# Changing a minibinder against adenine phosphoribosyltransferase

The target was a bacterial adenine phosphoribosyltransferase, an enzyme that recycles adenine into AMP. The site comprised a β-strand, a nearby helix and their flanking loops.

Target sequence: MDYSKYIGVTPDFPKKGISFKDISPLLRNPEAFRACIKEMAQKAKKFNPTVLCGPESRAFIFGAALAYEMGIGFVMARKAGKLPGVTFKTTYQLEYGTATLEVPAASFKSGDRVLMIDDLMATGGSFAALKSLIESAGGTPVGALCFINLKELHGEKAFNLPFESLIDLSDN

Starting 66-residue minibinder: SRFKLSPGNQVELVYRVPDPERKDAPNGIAEYRVTVTRNEDGSLTLTPASEESARANRPEFEAILQ

A model of the two together, with the target as the first chain:
Amino acid sequence: MDYSKYIGVTPDFPKKGISFKDISPLLRNPEAFRACIKEMAQKAKKFNPTVLCGPESRAFIFGAALAYEMGIGFVMARKAGKLPGVTFKTTYQLEYGTATLEVPAASFKSGDRVLMIDDLMATGGSFAALKSLIESAGGTPVGALCFINLKELHGEKAFNLPFESLIDLSDN
Amino acid sequence: SRFKLSPGNQVELVYRVPDPERKDAPNGIAEYRVTVTRNEDGSLTLTPASEESARANRPEFEAILQ
């Protein structure tokens, strides 16, 4: 299936030089979304994961659907302030500021093999931060899988783990 | 799960809990934060984010870091 026909592209949004990739048409099309999840699940099996983990918010859509398809669990990494109790928190750099992610401290069991999930990979900063959180919480990150890879940004170099994507798109 | 942190790295531990007796807490939610650093010799250094975090002996953090 050509998934690119279900992805909106808006140049210079939200800022000049950014090519926004809109997954809303994919999510609204039941055949395309189901096919996407089944194909991503096949790629995910190669990592032999026991649990998936993804950052707020759009990663939750793919992560939850994948976890259901694969019959395993999903851990949410949330923005700061969203979780009660004890969490691990990391802050990572954006072009114009910082971002934070937190996971509950008890998110992972000993021996958990964690596959990181996102909708889109750009620079790899969120995956690098998520890798650090998973490690701190006692999980073993085994790789990353995303729907869209902006291949010109070489984001896989930001974290030293195996990486797969379903499609590659241009940053422009 | 057993806590892991490689030498030279750090991570922040955060504890958020309702505490109606702390009138200065936003929305009645107390927040305690400590930066945990794994030193190159394998020891841990805990750096509180505030005087309040420094004064609060948090057994919830100790349970995680054991």

The binder's first strand paired with the target strand spanning V86 to T90, while its N-terminal loop reached the target helix near S136. All structures and binding effects here came from computation, and none was measured. Each mutant was compared with its parent, the best design up to that point. Residues belong to the binder unless labelled as the target's.

## E12S + L13V

In the first strand, E12 met target K89 through backbone hydrogen bonding, packing and a salt bridge, while L13 rested on target F88. The mutant was predicted to bind far more weakly, and no reliable pose emerged. Serine lacks the charge and valine has less reach, so either change could have undermined the strand's grip.

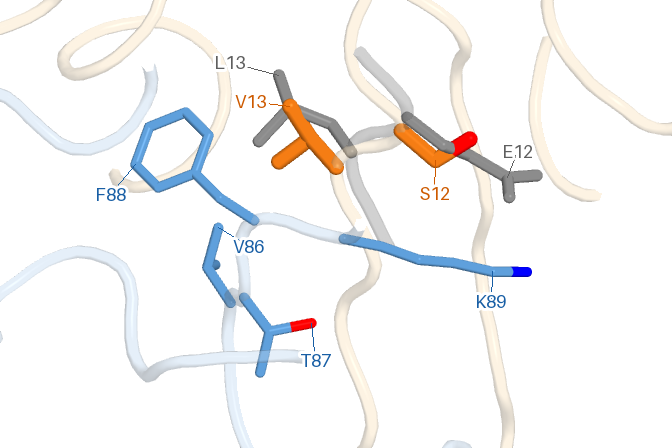
E12S + L13V beside target V86, T87, F88 and K89, with old side chains gray, new ones orange and target residues blue. In every panel, a dashed line is a polar contact in that particular model; the description keeps to bonds found in a majority of the models.

## E12A + Y15H

This pair altered E12, the partner of target K89, and Y15, which lay against target G85 and V86. Predicted binding was much weaker, with no dependable placement of the binder. Losing the salt bridge was a plausible cause, though histidine may have contributed.

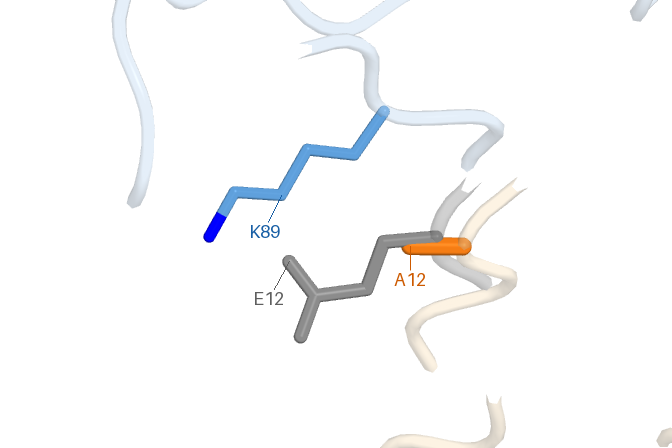
E12A beside target K89.

## Y15K + N57L

Y15 covered target G85 and V86, whereas N57, in the binder's helix, had no stable contact. This mutant was predicted to bind far more tightly and became the parent.

K15 packed against target V86, and L57 grazed it. The N-terminal loop also gained contacts: R2 hydrogen-bonded to the backbone of target F108, F3 packed on target S136, and K4 bonded backbone to backbone with target E135. Leucine and the hydrocarbon stem of lysine may have suited the nonpolar valine, but their contributions could not be separated.

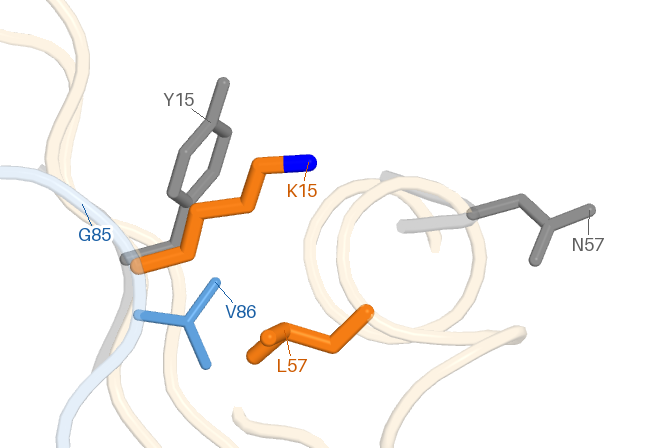
Y15K + N57L near target G85 and V86.

## E12P + L13V

E12 still held target K89 by its backbone and charge, and L13 still sat on target F88. The prediction was for much weaker binding, without a credible pose. Proline has neither an acidic group nor the backbone NH used in strand pairing, which probably mattered, although L13 was shortened too.

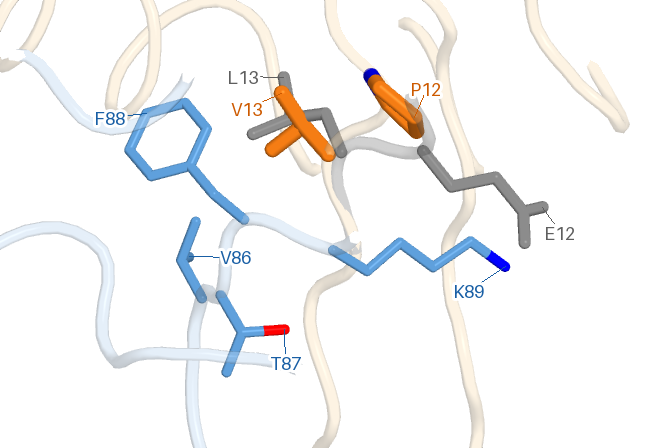
E12P + L13V beside target V86, T87, F88 and K89.

## N9E + T45S

N9, in the first strand, brushed target S132, while T45, in the third, made no lasting contact. The mutant was predicted to bind about as tightly as the parent, which was retained. E9 hydrogen-bonded to target S132 but approached the negative target E135, so attraction and repulsion may have cancelled. S45 stayed clear of the target.

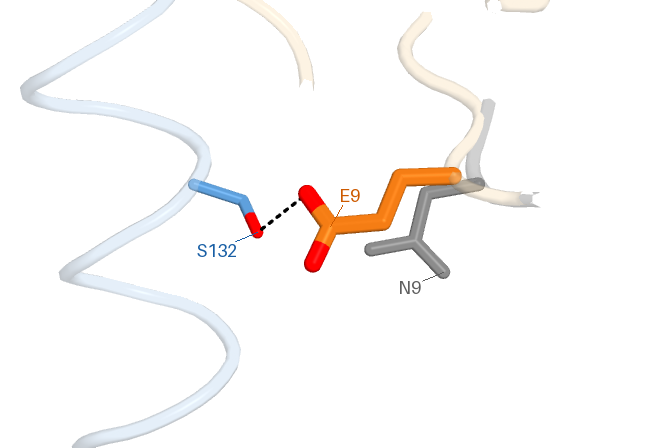
N9E beside target S132.

## Q10R + N39H

Q10 lightly touched target T90, and N39, in the second strand, had no steady partner. Tighter binding was predicted, and both changes were carried forward.

R10 still only skimmed target T90, and H39 remained unengaged. Elsewhere, L5 settled onto target S132 and S6 hydrogen-bonded to target E135. Better seating of that loop may have helped, but the changed residues' own contacts did not explain the gain.

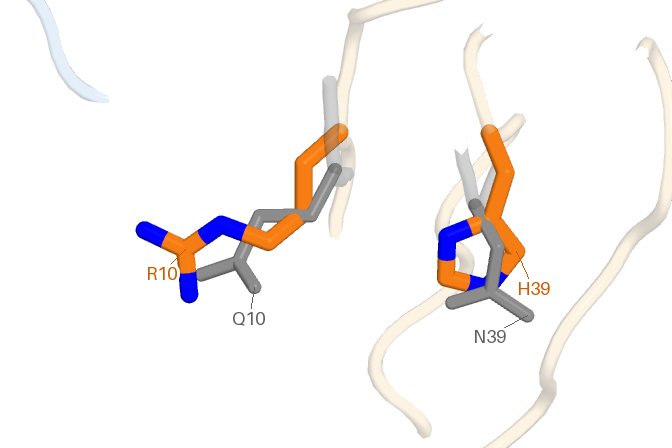
Q10R + N39H, with no target residue close enough to draw.

## N9G + E60W

N9 grazed target S132, and the helix residue E60 packed on target V86. The mutant was predicted to bind more weakly.

G9 made no steady contact, while W60 spread across target V86, A105 and A106. However, R2 and L5 lost holds on the target, as did the backbone of S6. The bulky ring may have disturbed the fit, or glycine may have loosened the strand.

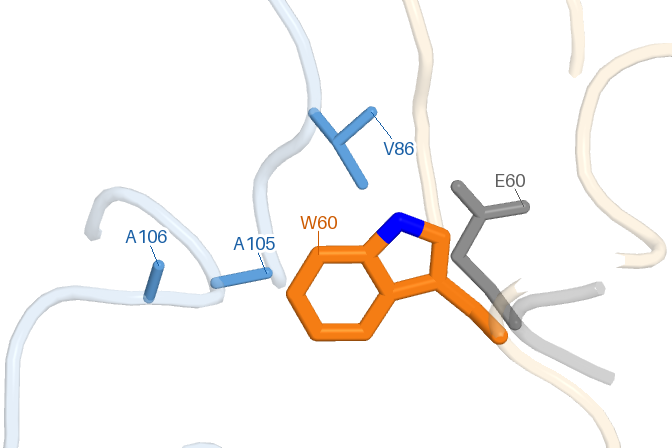
E60W against target V86, A105 and A106.

## L57V

L57 sat in the helix, just touching target V86. With this single change, predicted binding became far weaker.

V57 had no stable contact, and L5 and S6 released target S132 and E135. Valine is shorter than leucine and less favorable in helices, so it may have altered how the helix supported the interface. The leucine mattered more than its faint contact suggested.

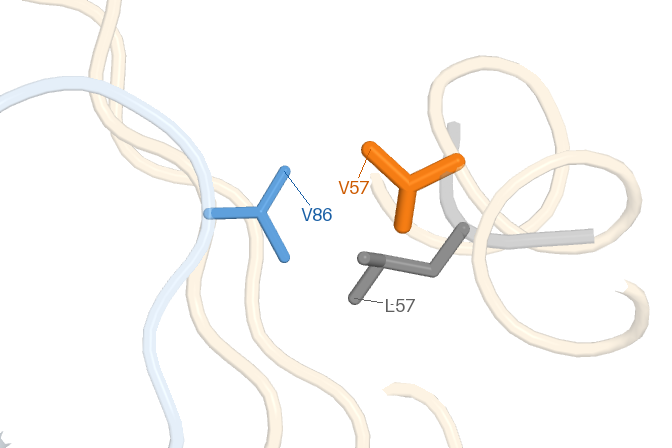
L57V near target V86.

## I64V

Further along the helix, I64 packed against target F88. The mutant was predicted to bind more weakly than its parent. V64 no longer touched the target consistently, suggesting that the methyl group removed had been needed to reach the aromatic ring.

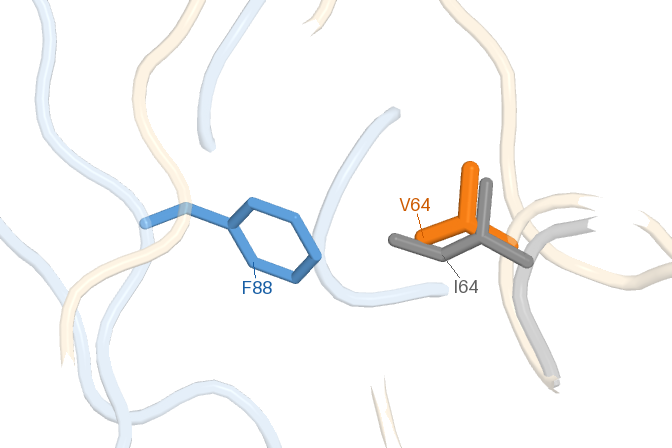
I64V near target F88.

## R2L + E12P

R2 hydrogen-bonded to the backbone of target F108 and lay against target G138. E12 paired with, packed on and formed a salt bridge to target K89. Much weaker binding was predicted, and the pose became uncertain. Leucine cannot make arginine's side-chain hydrogen bond, but proline's disruption of the strand might have been enough alone.

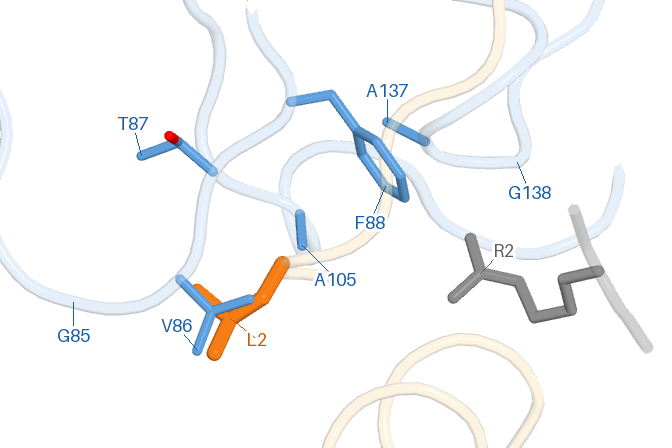
R2L, with the mutant laid onto the parent's pose, near target residues including F88, A105, A137 and G138.

## V36I

V36, in the second strand, had no regular contact with the target. The mutant was predicted to bind more tightly and took over as parent. I36 just reached target F88. Isoleucine keeps the branched shape that suits strands, and its extra methyl group probably improved packing near the ring.

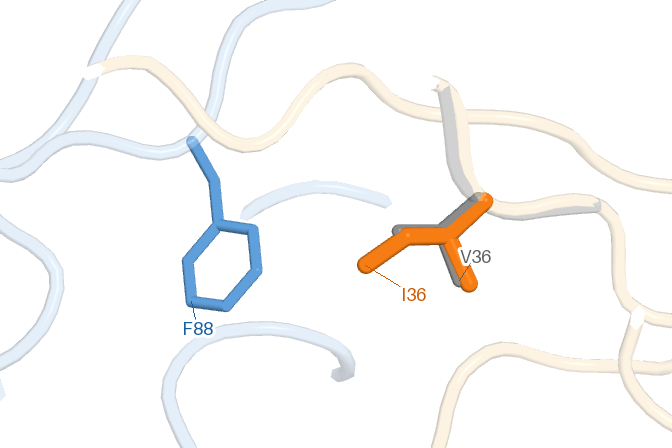
V36I near target F88.

## V14A + I64W

V14 bonded through its backbone to target T87 and packed on target K89, while I64 rested on target F88. This combination was predicted to bind far more weakly.

A14 kept the backbone bond but lost the packing. W64 lay on target A105 and A106 instead of F88, and L5 and S6 lost their helix contacts. As with valine at position 64, leaving the ring may have been costly, though alanine could share the blame.

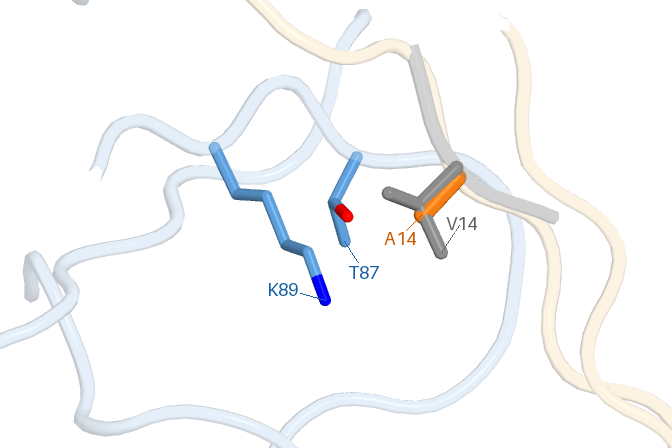
V14A beside target T87 and K89.

## L5Y + R16K

L5 packed on target S132. R16, in the first strand, hydrogen-bonded to the backbones of target L83 and G85 and formed a salt bridge with target E102, despite lying near the like-charged target K89. Predicted binding weakened greatly.

K16 kept those bonds, but the pose shifted. Y5 lay against target Y92, G125, A128 and A129, while F3 left target F88 and S136. The larger tyrosine may have redirected the loop, though lysine's role was not isolated.

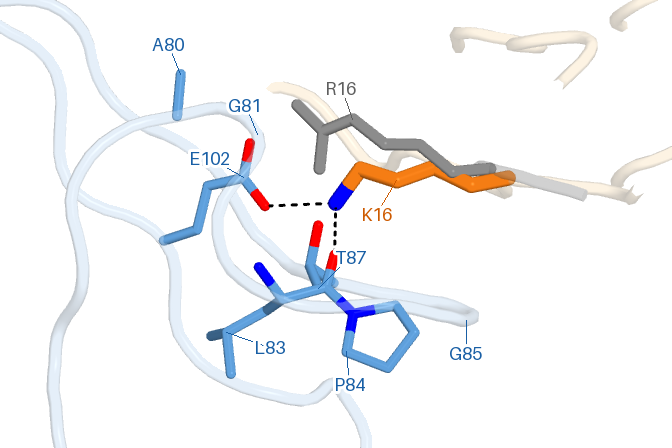
R16K among target residues including L83, G85 and E102.

## K4M + V14A

K4 packed on target E135 and G138 and hydrogen-bonded to target E135, G139 and T140. V14 joined target T87 and K89. The mutant was predicted to bind much more weakly.

M4 made backbone bonds to target E135 and S136 but lost target G138, G139 and T140, probably in part because methionine lacks lysine's amino group. A14 again gave up packing on target K89, so both changes were suspects.

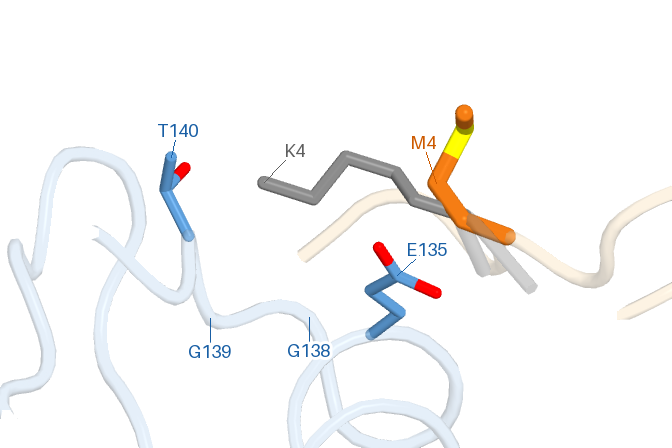
K4M beside target E135, G138, G139 and T140.

## R10H + V14T

R10 skimmed target T90, while V14 paired with target T87 and packed on target K89. Far weaker binding was predicted.

H10 still brushed target T90. T14 added a hydrogen bond to target T87 but no longer packed on K89, and the L5 and S6 contacts disappeared. Like alanine, threonine may have offered too little nonpolar surface to the lysine's stem, although histidine could also have mattered.

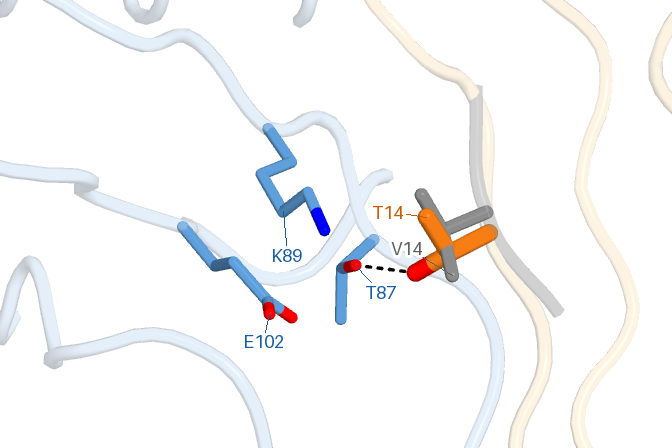
V14T beside target T87, K89 and E102.

## D19E + E40L

Neither D19 nor E40, both in loops, had a steady target contact. Predicted binding was essentially unchanged, and the parent stayed. E19 and L40 also made no lasting contact, which probably explained the tolerance.

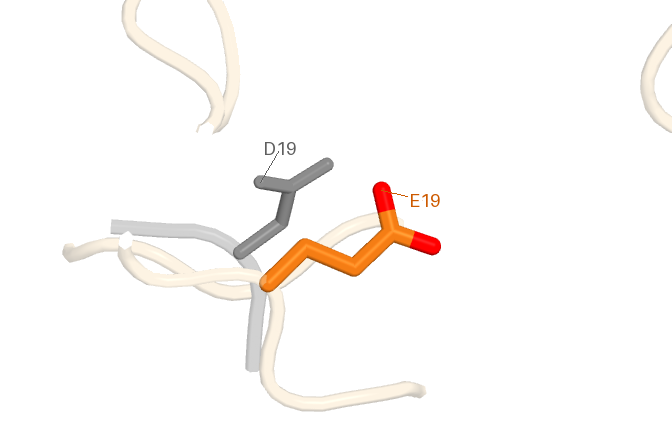
D19E, with no target residue near enough to draw.

## The resulting design

The best design carried Q10R + Y15K + V36I + N39H + N57L. It had a confidently modelled interface and was predicted to bind far more tightly than the starting minibinder.

Final sequence: SRFKLSPGNRVELVKRVPDPERKDAPNGIAEYRVTITRHEDGSLTLTPASEESARALRPEFEAILQ

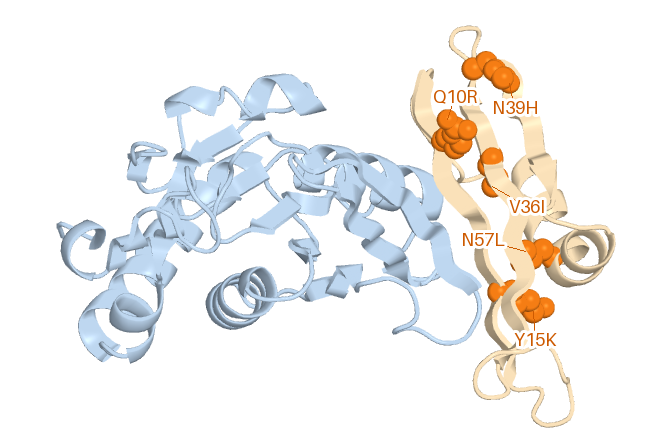
The whole final complex, with the target pale blue, the binder pale orange and side chains differing from the start as orange spheres.

## What this target wants from a binder

The predictions favored a strand paired along target G85 to K89, with acidic E12 and nonpolar V14 against target K89, and positive R16 toward target E102. Every mutant altering position 12 or 14 was predicted to bind far more weakly, though each carried a second change.

Around target V86 and F88, they favored nonpolar side chains of sufficient reach. Single changes supported leucine at 57 and isoleucine at 36 and 64, each over valine. F3 and L13 also covered target F88, and K15 and E60 covered target V86.

The best design also held its N-terminal loop against the target helix and adjoining loops, using hydrogen-bonding side chains at R2, K4 and S6 and a leucine at 5. Losing contacts there often accompanied weaker predicted binding. The predictions argued against proline in the pairing strand, shortened packing residues and, less certainly, large aromatics at 5, 60 or 64, whose new contacts came alongside losses elsewhere.